Editing a minibinder against a Duganella DUF1311 protein

The target was a DUF1311 domain-containing protein from Duganella, possibly a single domain of a longer chain. Its site was a largely helical surface that mixed hydrophobic side chains with charged and polar ones.

Target sequence: MRQTPRDVLPINHIRRASCIAMFLTSLVPGFSFGADECDKSFPDHMSEVQCINQLNKKLDDELNIAYKAALVVRPEKDQWDIRKNSEQLRKSQRAWLKFKEENCALIGGLEGGSNLSVSEFDSRCLQEETIARTKFLRRIANGEFGG

Starting binder, 94 residues: MEVVKKNFLPLLKPLEEVDPEDDFGIENTFYRIKVVLRAFQPEIEFIENGGKEYEELDEEEIKALKELFTVVGKFLEEGQSFEESLKELRAILL

In silico complex, binder last:
């Protein structure tokens, strides 16, 4: 069931500024697909923060492995490598980080009704972006853009 | 300082052990710190407005969180070096 994104008393999706709130549903098609061990009730906000941080570390570890694998698939010493493919990947990864931050801040603002709910949607967006980027980096590492 | 250290020391440790040439890994970790800090922001605002319904942060912890916000902003937005930013993180957390 979809709740409106306004700040109303006592709903399972939208929270007052003075209460911890959890949102159901996603603005982006893949957002709820990132559901995980942290998509549940917590006794307090700090327990939720700890769960989210642990999940983010797991996803980040997978991303970093994929990124490093992608970096070594395209050596820079090849004289036919006009674009310096490793350098271009580094630039692309740095740009993706900034895009992820700004885009997820936008999504958090569009979905949230309070500072807490904005943070939760922001975090879920960041997780989904990281998963998608890891898949992309794995494609590079597997030579799917071969030439 | 127990709450702050519990949440941020696990993020400091990777930075202390990172390959200095891993520019993505360094920047990504600072963004992760920023995300955790943003999760604390509603609680800080609530306590500063007289609220007491959530996990309590004492004045030392609120100060540390605000200092962490500052360091992250210096690195991510203002171009402060990784070396100086790491030194400031250590000063707050250790």
């Amino acid at each position: 069931m979809r709740q409106t994104p306004r700040d109303v008393l006592p709903i399972n999706h939208i929270r007052r500024a003075s209460c911890i709130a959890m949102f159901l549903t996603s603005l982006v098609p893949g957002f709820s697909f990132g559901a995980d061990e942290c998509d549940k009730s917590f006794p307090d906000h700090m327990s939720e923060v700890q769960c989210i941080n642990q999940l983010n570390k797991k996803l980040d570890d997978e991303l970093n492995i994929a990124y490093k694998a992608a970096l070594v698939v395209r050596p820079e010493k090849d004289q036919w490598d006009i674009r310096k493919n490793s350098e271009q990947l580094r630039k692309s990864q740095r740009a993706w980080l900034k895009f992820k931050e700004e885009n997820c801040a936008l999504i958090g603002g569009l979905e949230g009704g309070s500072n807490l709910s904005v943070s939760e949607f922001d975090s879920r967006c960041l997780q989904e972006e990281t998963i998608a980027r890891t898949k992309f980096l794995r494609r590079i590492a597997n030579g799917e853009f071969g030439g | 300082m127990e709450v702050v250290k519990k949440n941020f020391l696990p993020l400091l440790k990777p930075l202390e052990e990172v390959d200095p040439e891993d520019d993505f890994g360094i920047e990504n970790t600072f963004y992760r710190i920023k995300v955790v800090l943003r999760a604390f922001q509603p609680e800080i605002e609530f306590i500063e407005n007289g609220g007491k319904e959530y996990e309590e942060l004492d004045e030392e912890e609120i100060k540390a969180l605000k200092e962490l916000f500052t360091v992250v902003g210096k690195f991510l937005e203002e171009g402060q070096s990784f070396e100086e930013s790491l030194k400031e993180l250590r000063a707050i957390l250790l």

All structures and binding outcomes here were computed, and none was tested by experiment. The starting binder met the target mainly through its second helix. Each variant was built on the best design so far, called the baseline, and compared with it. Edits always refer to binder residues.

1. With P42→L and F46→Y adopted, the target was predicted to be held more weakly. In the second helix, P42 had rested against the target's N115 and L116, while F46 had made no lasting contact. The variant could not be placed on the target with confidence, so there were no new contacts to explain the result. The starting binder remained the baseline.

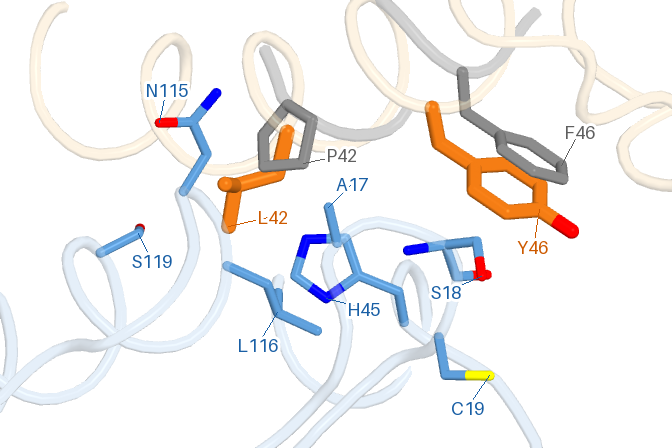
P42→L and F46→Y, laid onto the earlier design's pose near target H45, N115 and L116, with old side chains in gray, new ones in orange and target residues in blue. The close-ups each come from a single predicted structure, whose polar contacts are dashed; the text goes by what most predictions agree on, which may be fewer bonds.

2. Where R32→Q and V35→Y were made, predicted affinity climbed. Midway along the second helix, Q32 still touched the target's D60 but gave up arginine's salt bridge to it and the contact with target K57. V35 had reached only target L126, whereas the larger tyrosine also lay against K100 and E101. That wider coverage may have outweighed the lost bridge, though neither edit was tried alone. Both were carried forward.

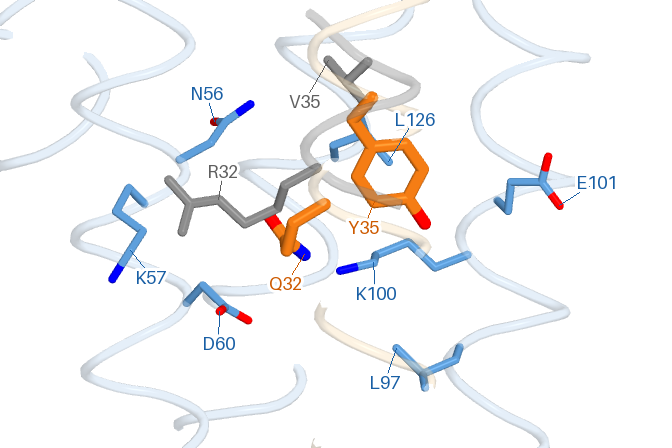
R32→Q and V35→Y beside target K57, D60, K100, E101 and L126.

3. Setting N28→S and Y31→R against the baseline gave the baseline the advantage in predicted binding. S28 kept a hydrogen bond to the target's D60 but no longer reached L97. R31 retained tyrosine's contact with target L97 and formed a salt bridge with E101. Meanwhile, the bridges from binder R38 to target E101 and from binder E27 to target K98 disappeared. Thinner packing and rearranged charge pairs were both plausible costs, and the edits were dropped.

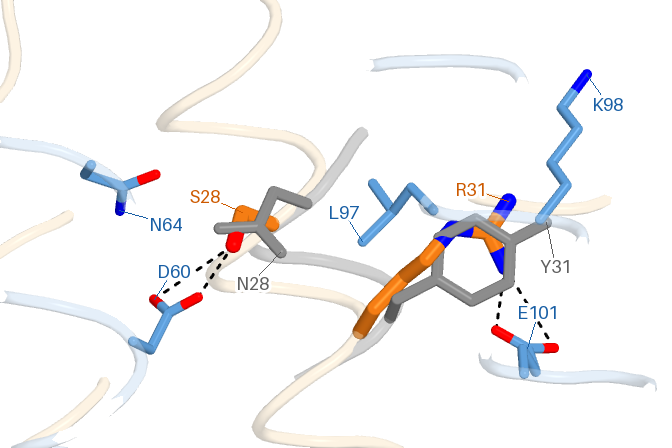
N28→S and Y31→R beside target D60, L97, K98 and E101.

4. F24→Y with F46→Y made modelled binding stronger. Near the start of the second helix, Y24 preserved the ring's contacts with the target's Y67, Q93 and L97, added R94, and hydrogen-bonded to N64 and Q93. Tyrosine can suit such a patch by offering both a flat hydrophobic face and a polar tip. Binder Y46 made no lasting contact, so position 24 was the likelier source of the gain. Both edits entered the baseline.

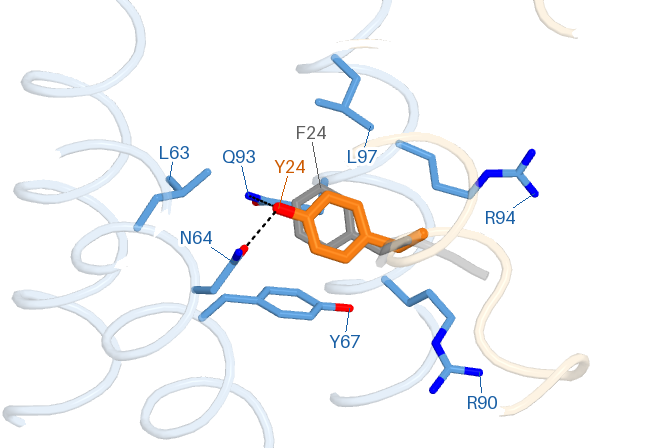
F24→Y among target N64, Y67, Q93, R94 and L97.

5. The A39→L and F40→M variant was expected to be better able to bind the target. Farther along the second helix, A39 had only grazed the target's V49 and N53, while leucine settled against V49 and I52. M40 covered target M46 and V49 as phenylalanine had. Fuller packing of this hydrophobic patch probably helped, as may new contacts from binder V3 and K6 to target M46 and Q50. Both edits were kept.

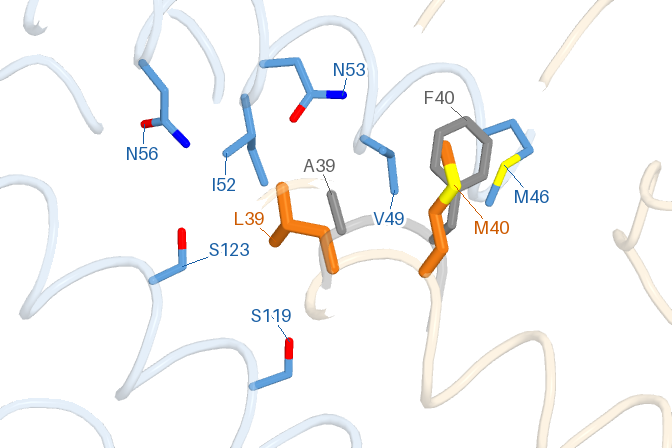
A39→L and F40→M beside target M46, V49, I52 and N53.

6. The predicted binding call for N7→W with N28→Y was a loss. In the first helix, W7 exchanged a hydrogen bond to the target's N53 for broad contact with M46, V49, Q50 and N53. Y28 kept its bond to target D60 and added contact with L63. However, binder V3 and K6 lost their contacts, and binder Y24 lost its bond to target N64. The bulky rings may have displaced their neighbors, and neither was retained.

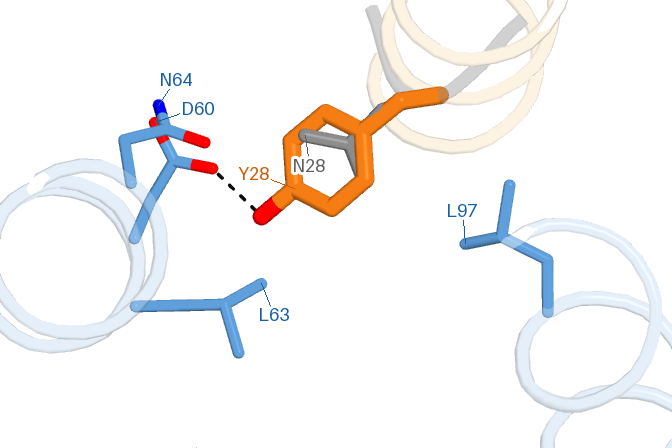
N28→Y beside target D60, L63, N64 and L97.

7. With V36→T and M40→F adopted, the target was predicted to be held about as tightly. Threonine, close to valine in shape, turned a packing contact with the target's N53 into a hydrogen bond. F40 covered target M46 and V49 just as methionine had, suggesting that either hydrophobic side chain could serve. The baseline stood.

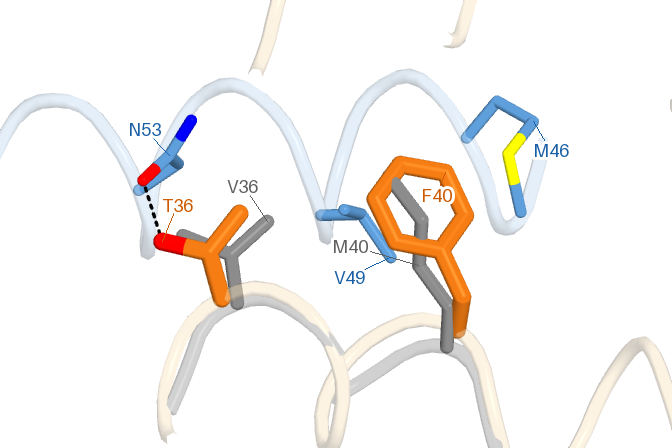
V36→T and M40→F beside target M46, V49 and N53.

8. Where L11→Y, Y31→R and S81→D were made, modelled affinity rose. In the first helix, L11 had made no lasting contact, but tyrosine lay against the target's N53 and hydrogen-bonded to it. Binder N7 gained a backbone bond there too. R31 gave up contact with target L97 and formed a salt bridge with E101, despite sitting near the positive K98. Loop position 81 stayed off the interface. Since Y31→R had also appeared in variant 3, the bonding around N53 was the more appealing explanation, though an unproven one. All three edits were carried forward.

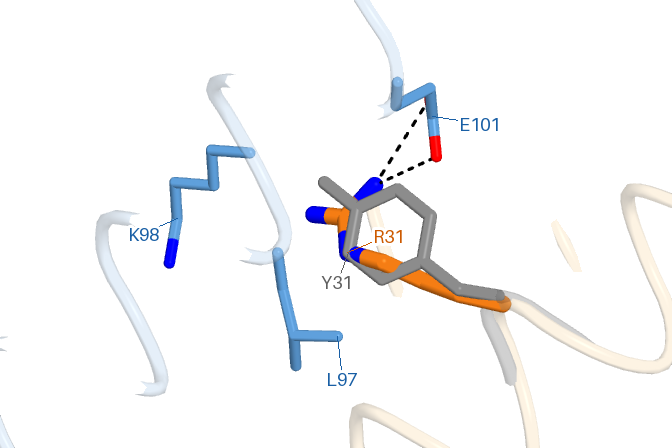
Y31→R beside target L97, K98 and E101.

9. Y24→Q with E45→H tied with the baseline in predicted binding. Q24 still lay against the target's Y67, Q93 and R94, but lacked tyrosine's hydrogen bonds and its contact with L97. Binder H45 only brushed target N115, to which glutamate had hydrogen-bonded. The contacts did not explain the tie, which cautioned against treating those bonds as essential. The baseline was unchanged.

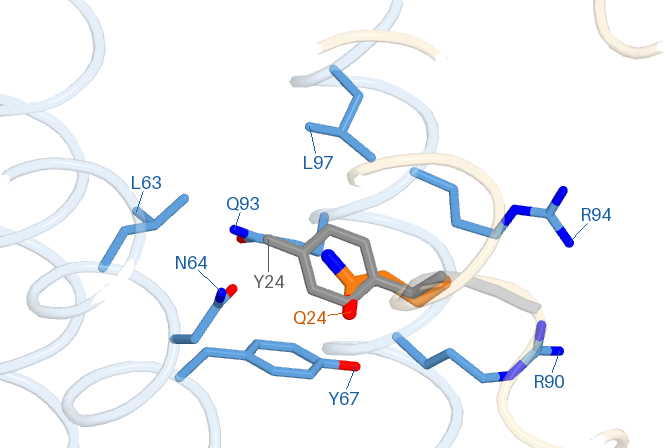
Y24→Q among target N64, Y67, Q93, R94 and L97.

10. E27→K with L57→A made computed binding weaker. E27 had formed salt bridges with the target's R94 and K98 and rested on L97, whereas lysine scarcely reached L97. In a binder loop, A57 lost leucine's contact with target M46. The binder also moved on the target, and its D23 parted from target R90. Reversing a charge opposite basic residues was a likely cost, although the loop edit could have contributed. Both were discarded.

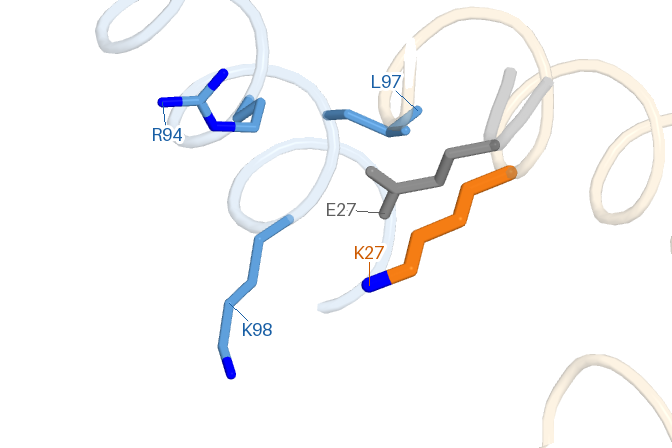
E27→K facing target R94, L97 and K98.

11. The E43→Q and Y46→F variant was expected to be about as able to bind as the baseline. Q43 touched the target's M46 as glutamate had, so the charge seemed unnecessary. Binder position 46 made no lasting contact with either ring, which pointed to P42→L as the trouble in variant 1. Neither edit was adopted.

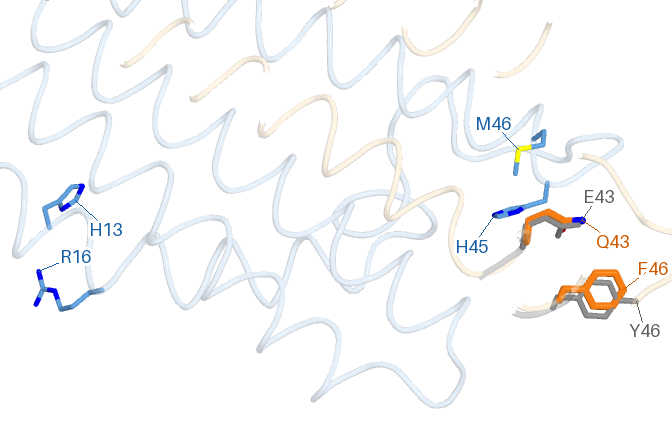
E43→Q and Y46→F near target H45 and M46.

12. For Q32→V with E56→L, the predicted binding call was a loss. V32 made only glancing contact with the target's D60. Binder loop residue E56, though close to the negative target D44, had hydrogen-bonded to the backbone of target H45 and M46. Leucine still touched D44 and M46, but its side chain could not accept such bonds, which probably mattered more than any relief of repulsion. The baseline stayed.

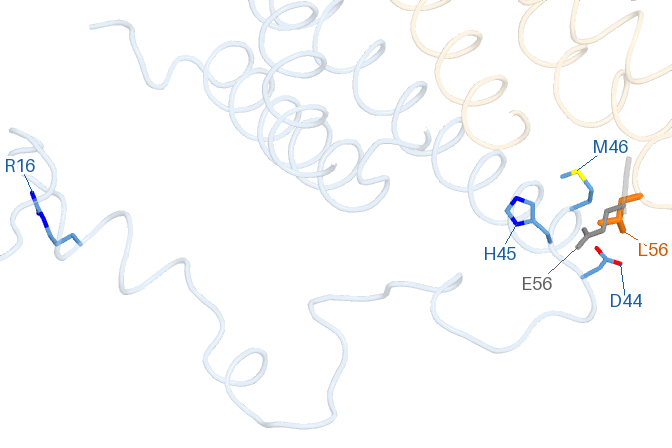
E56→L beside target D44, H45 and M46.

13. With Y35→E and L39→G adopted, a weaker hold on the target was predicted. E35 formed a salt bridge with the target's K100 and still touched L126, but lost tyrosine's packing and hydrogen bond with E101. G39 left target V49 and I52 largely uncovered, and glycine also tends to destabilize helices. Binder N7 and Y11 lost hydrogen bonds to target N53 as well. The new charge pair apparently could not repay these losses, and the edits were dropped.

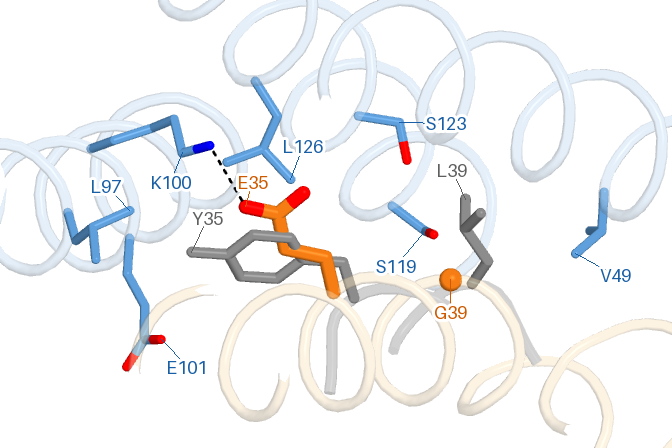
Y35→E and L39→G beside target V49, K100, E101 and L126.

14. Where Y11→R and Q32→R were made, predicted affinity slipped. R11 left the target's N53 for contact with K57 and a salt bridge with D60. R32 also paired with target D60 and hydrogen-bonded to T130, but sat near the positive K100. The binder changed position, and its Y24 lost hydrogen bonds to target N64 and Q93. Crowding positive charge around D60 may have pulled the interface out of register. Neither edit was kept.

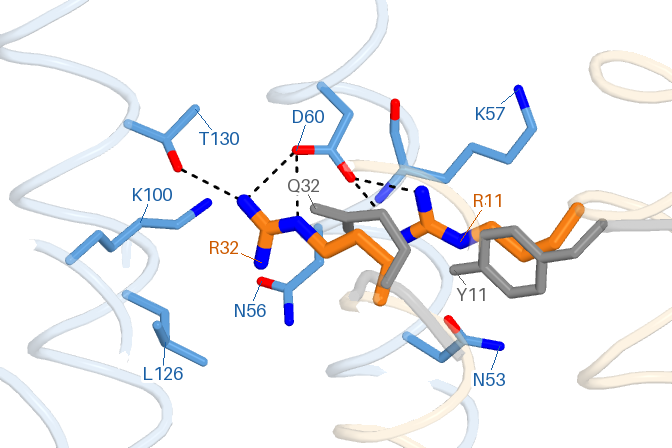
Y11→R and Q32→R near target N53, K57, D60, K100 and T130.

15. Comparing E27→Q, V36→S and R38→K with the baseline favored the baseline in modelled binding. Neutral Q27 lost the salt bridges to the target's R94 and K98. S36 hydrogen-bonded to target N53, and K38 preserved the bridge to D122. The binder again moved, and its Y11 parted from target N53. Together with variant 10, this suggested a need for negative charge at position 27, although the smaller serine may also have hurt. The baseline was retained.

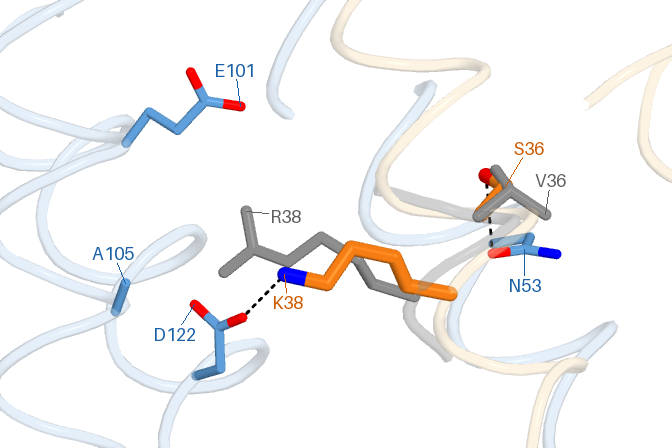
V36→S and R38→K beside target N53, E101 and D122.

The best design was variant 8, which had a confidently modelled interface and was predicted to bind far better than the starting binder. It carried L11→Y, F24→Y, Y31→R, R32→Q, V35→Y, A39→L, F40→M, F46→Y and S81→D.

Final sequence: MEVVKKNFLPYLKPLEEVDPEDDYGIENTFRQIKYVLRLMQPEIEYIENGGKEYEELDEEEIKALKELFTVVGKFLEEGQDFEESLKELRAILL

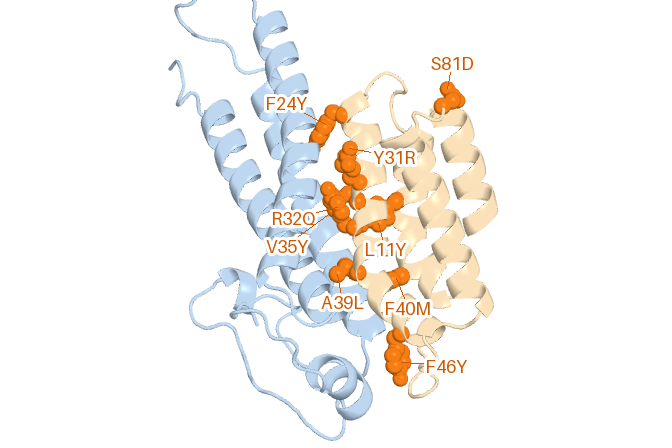
The final complex, with the target in pale blue, the binder in pale orange and side chains that differ from the start as orange spheres.

Although edits were always tested in groups, the predictions favored a consistent pattern. Along the binder's second helix, they favored acidic residues at 23 and 27 facing the target's R90, R94 and K98, and a basic residue at 38 facing D122. They also favored tyrosine at 35 across target E101 and L126, leucine at 39 on V49 and I52, and methionine or phenylalanine at 40 on M46 and V49. Binder position 24 was well served by tyrosine, though glutamine appeared tolerable. Outside that helix, the preferred partners were binder N7 and Y11 for target N53, and binder E56 for the backbone of target H45 and M46.

The predictions argued against replacing binder P42 with leucine, removing the negative charge at 27, or stripping bulk from 35 and 39. They also disfavored large rings at 7 and 28 together, and arginines at 11 and 32 together. New contacts were of little predicted value when established ones were lost in making them.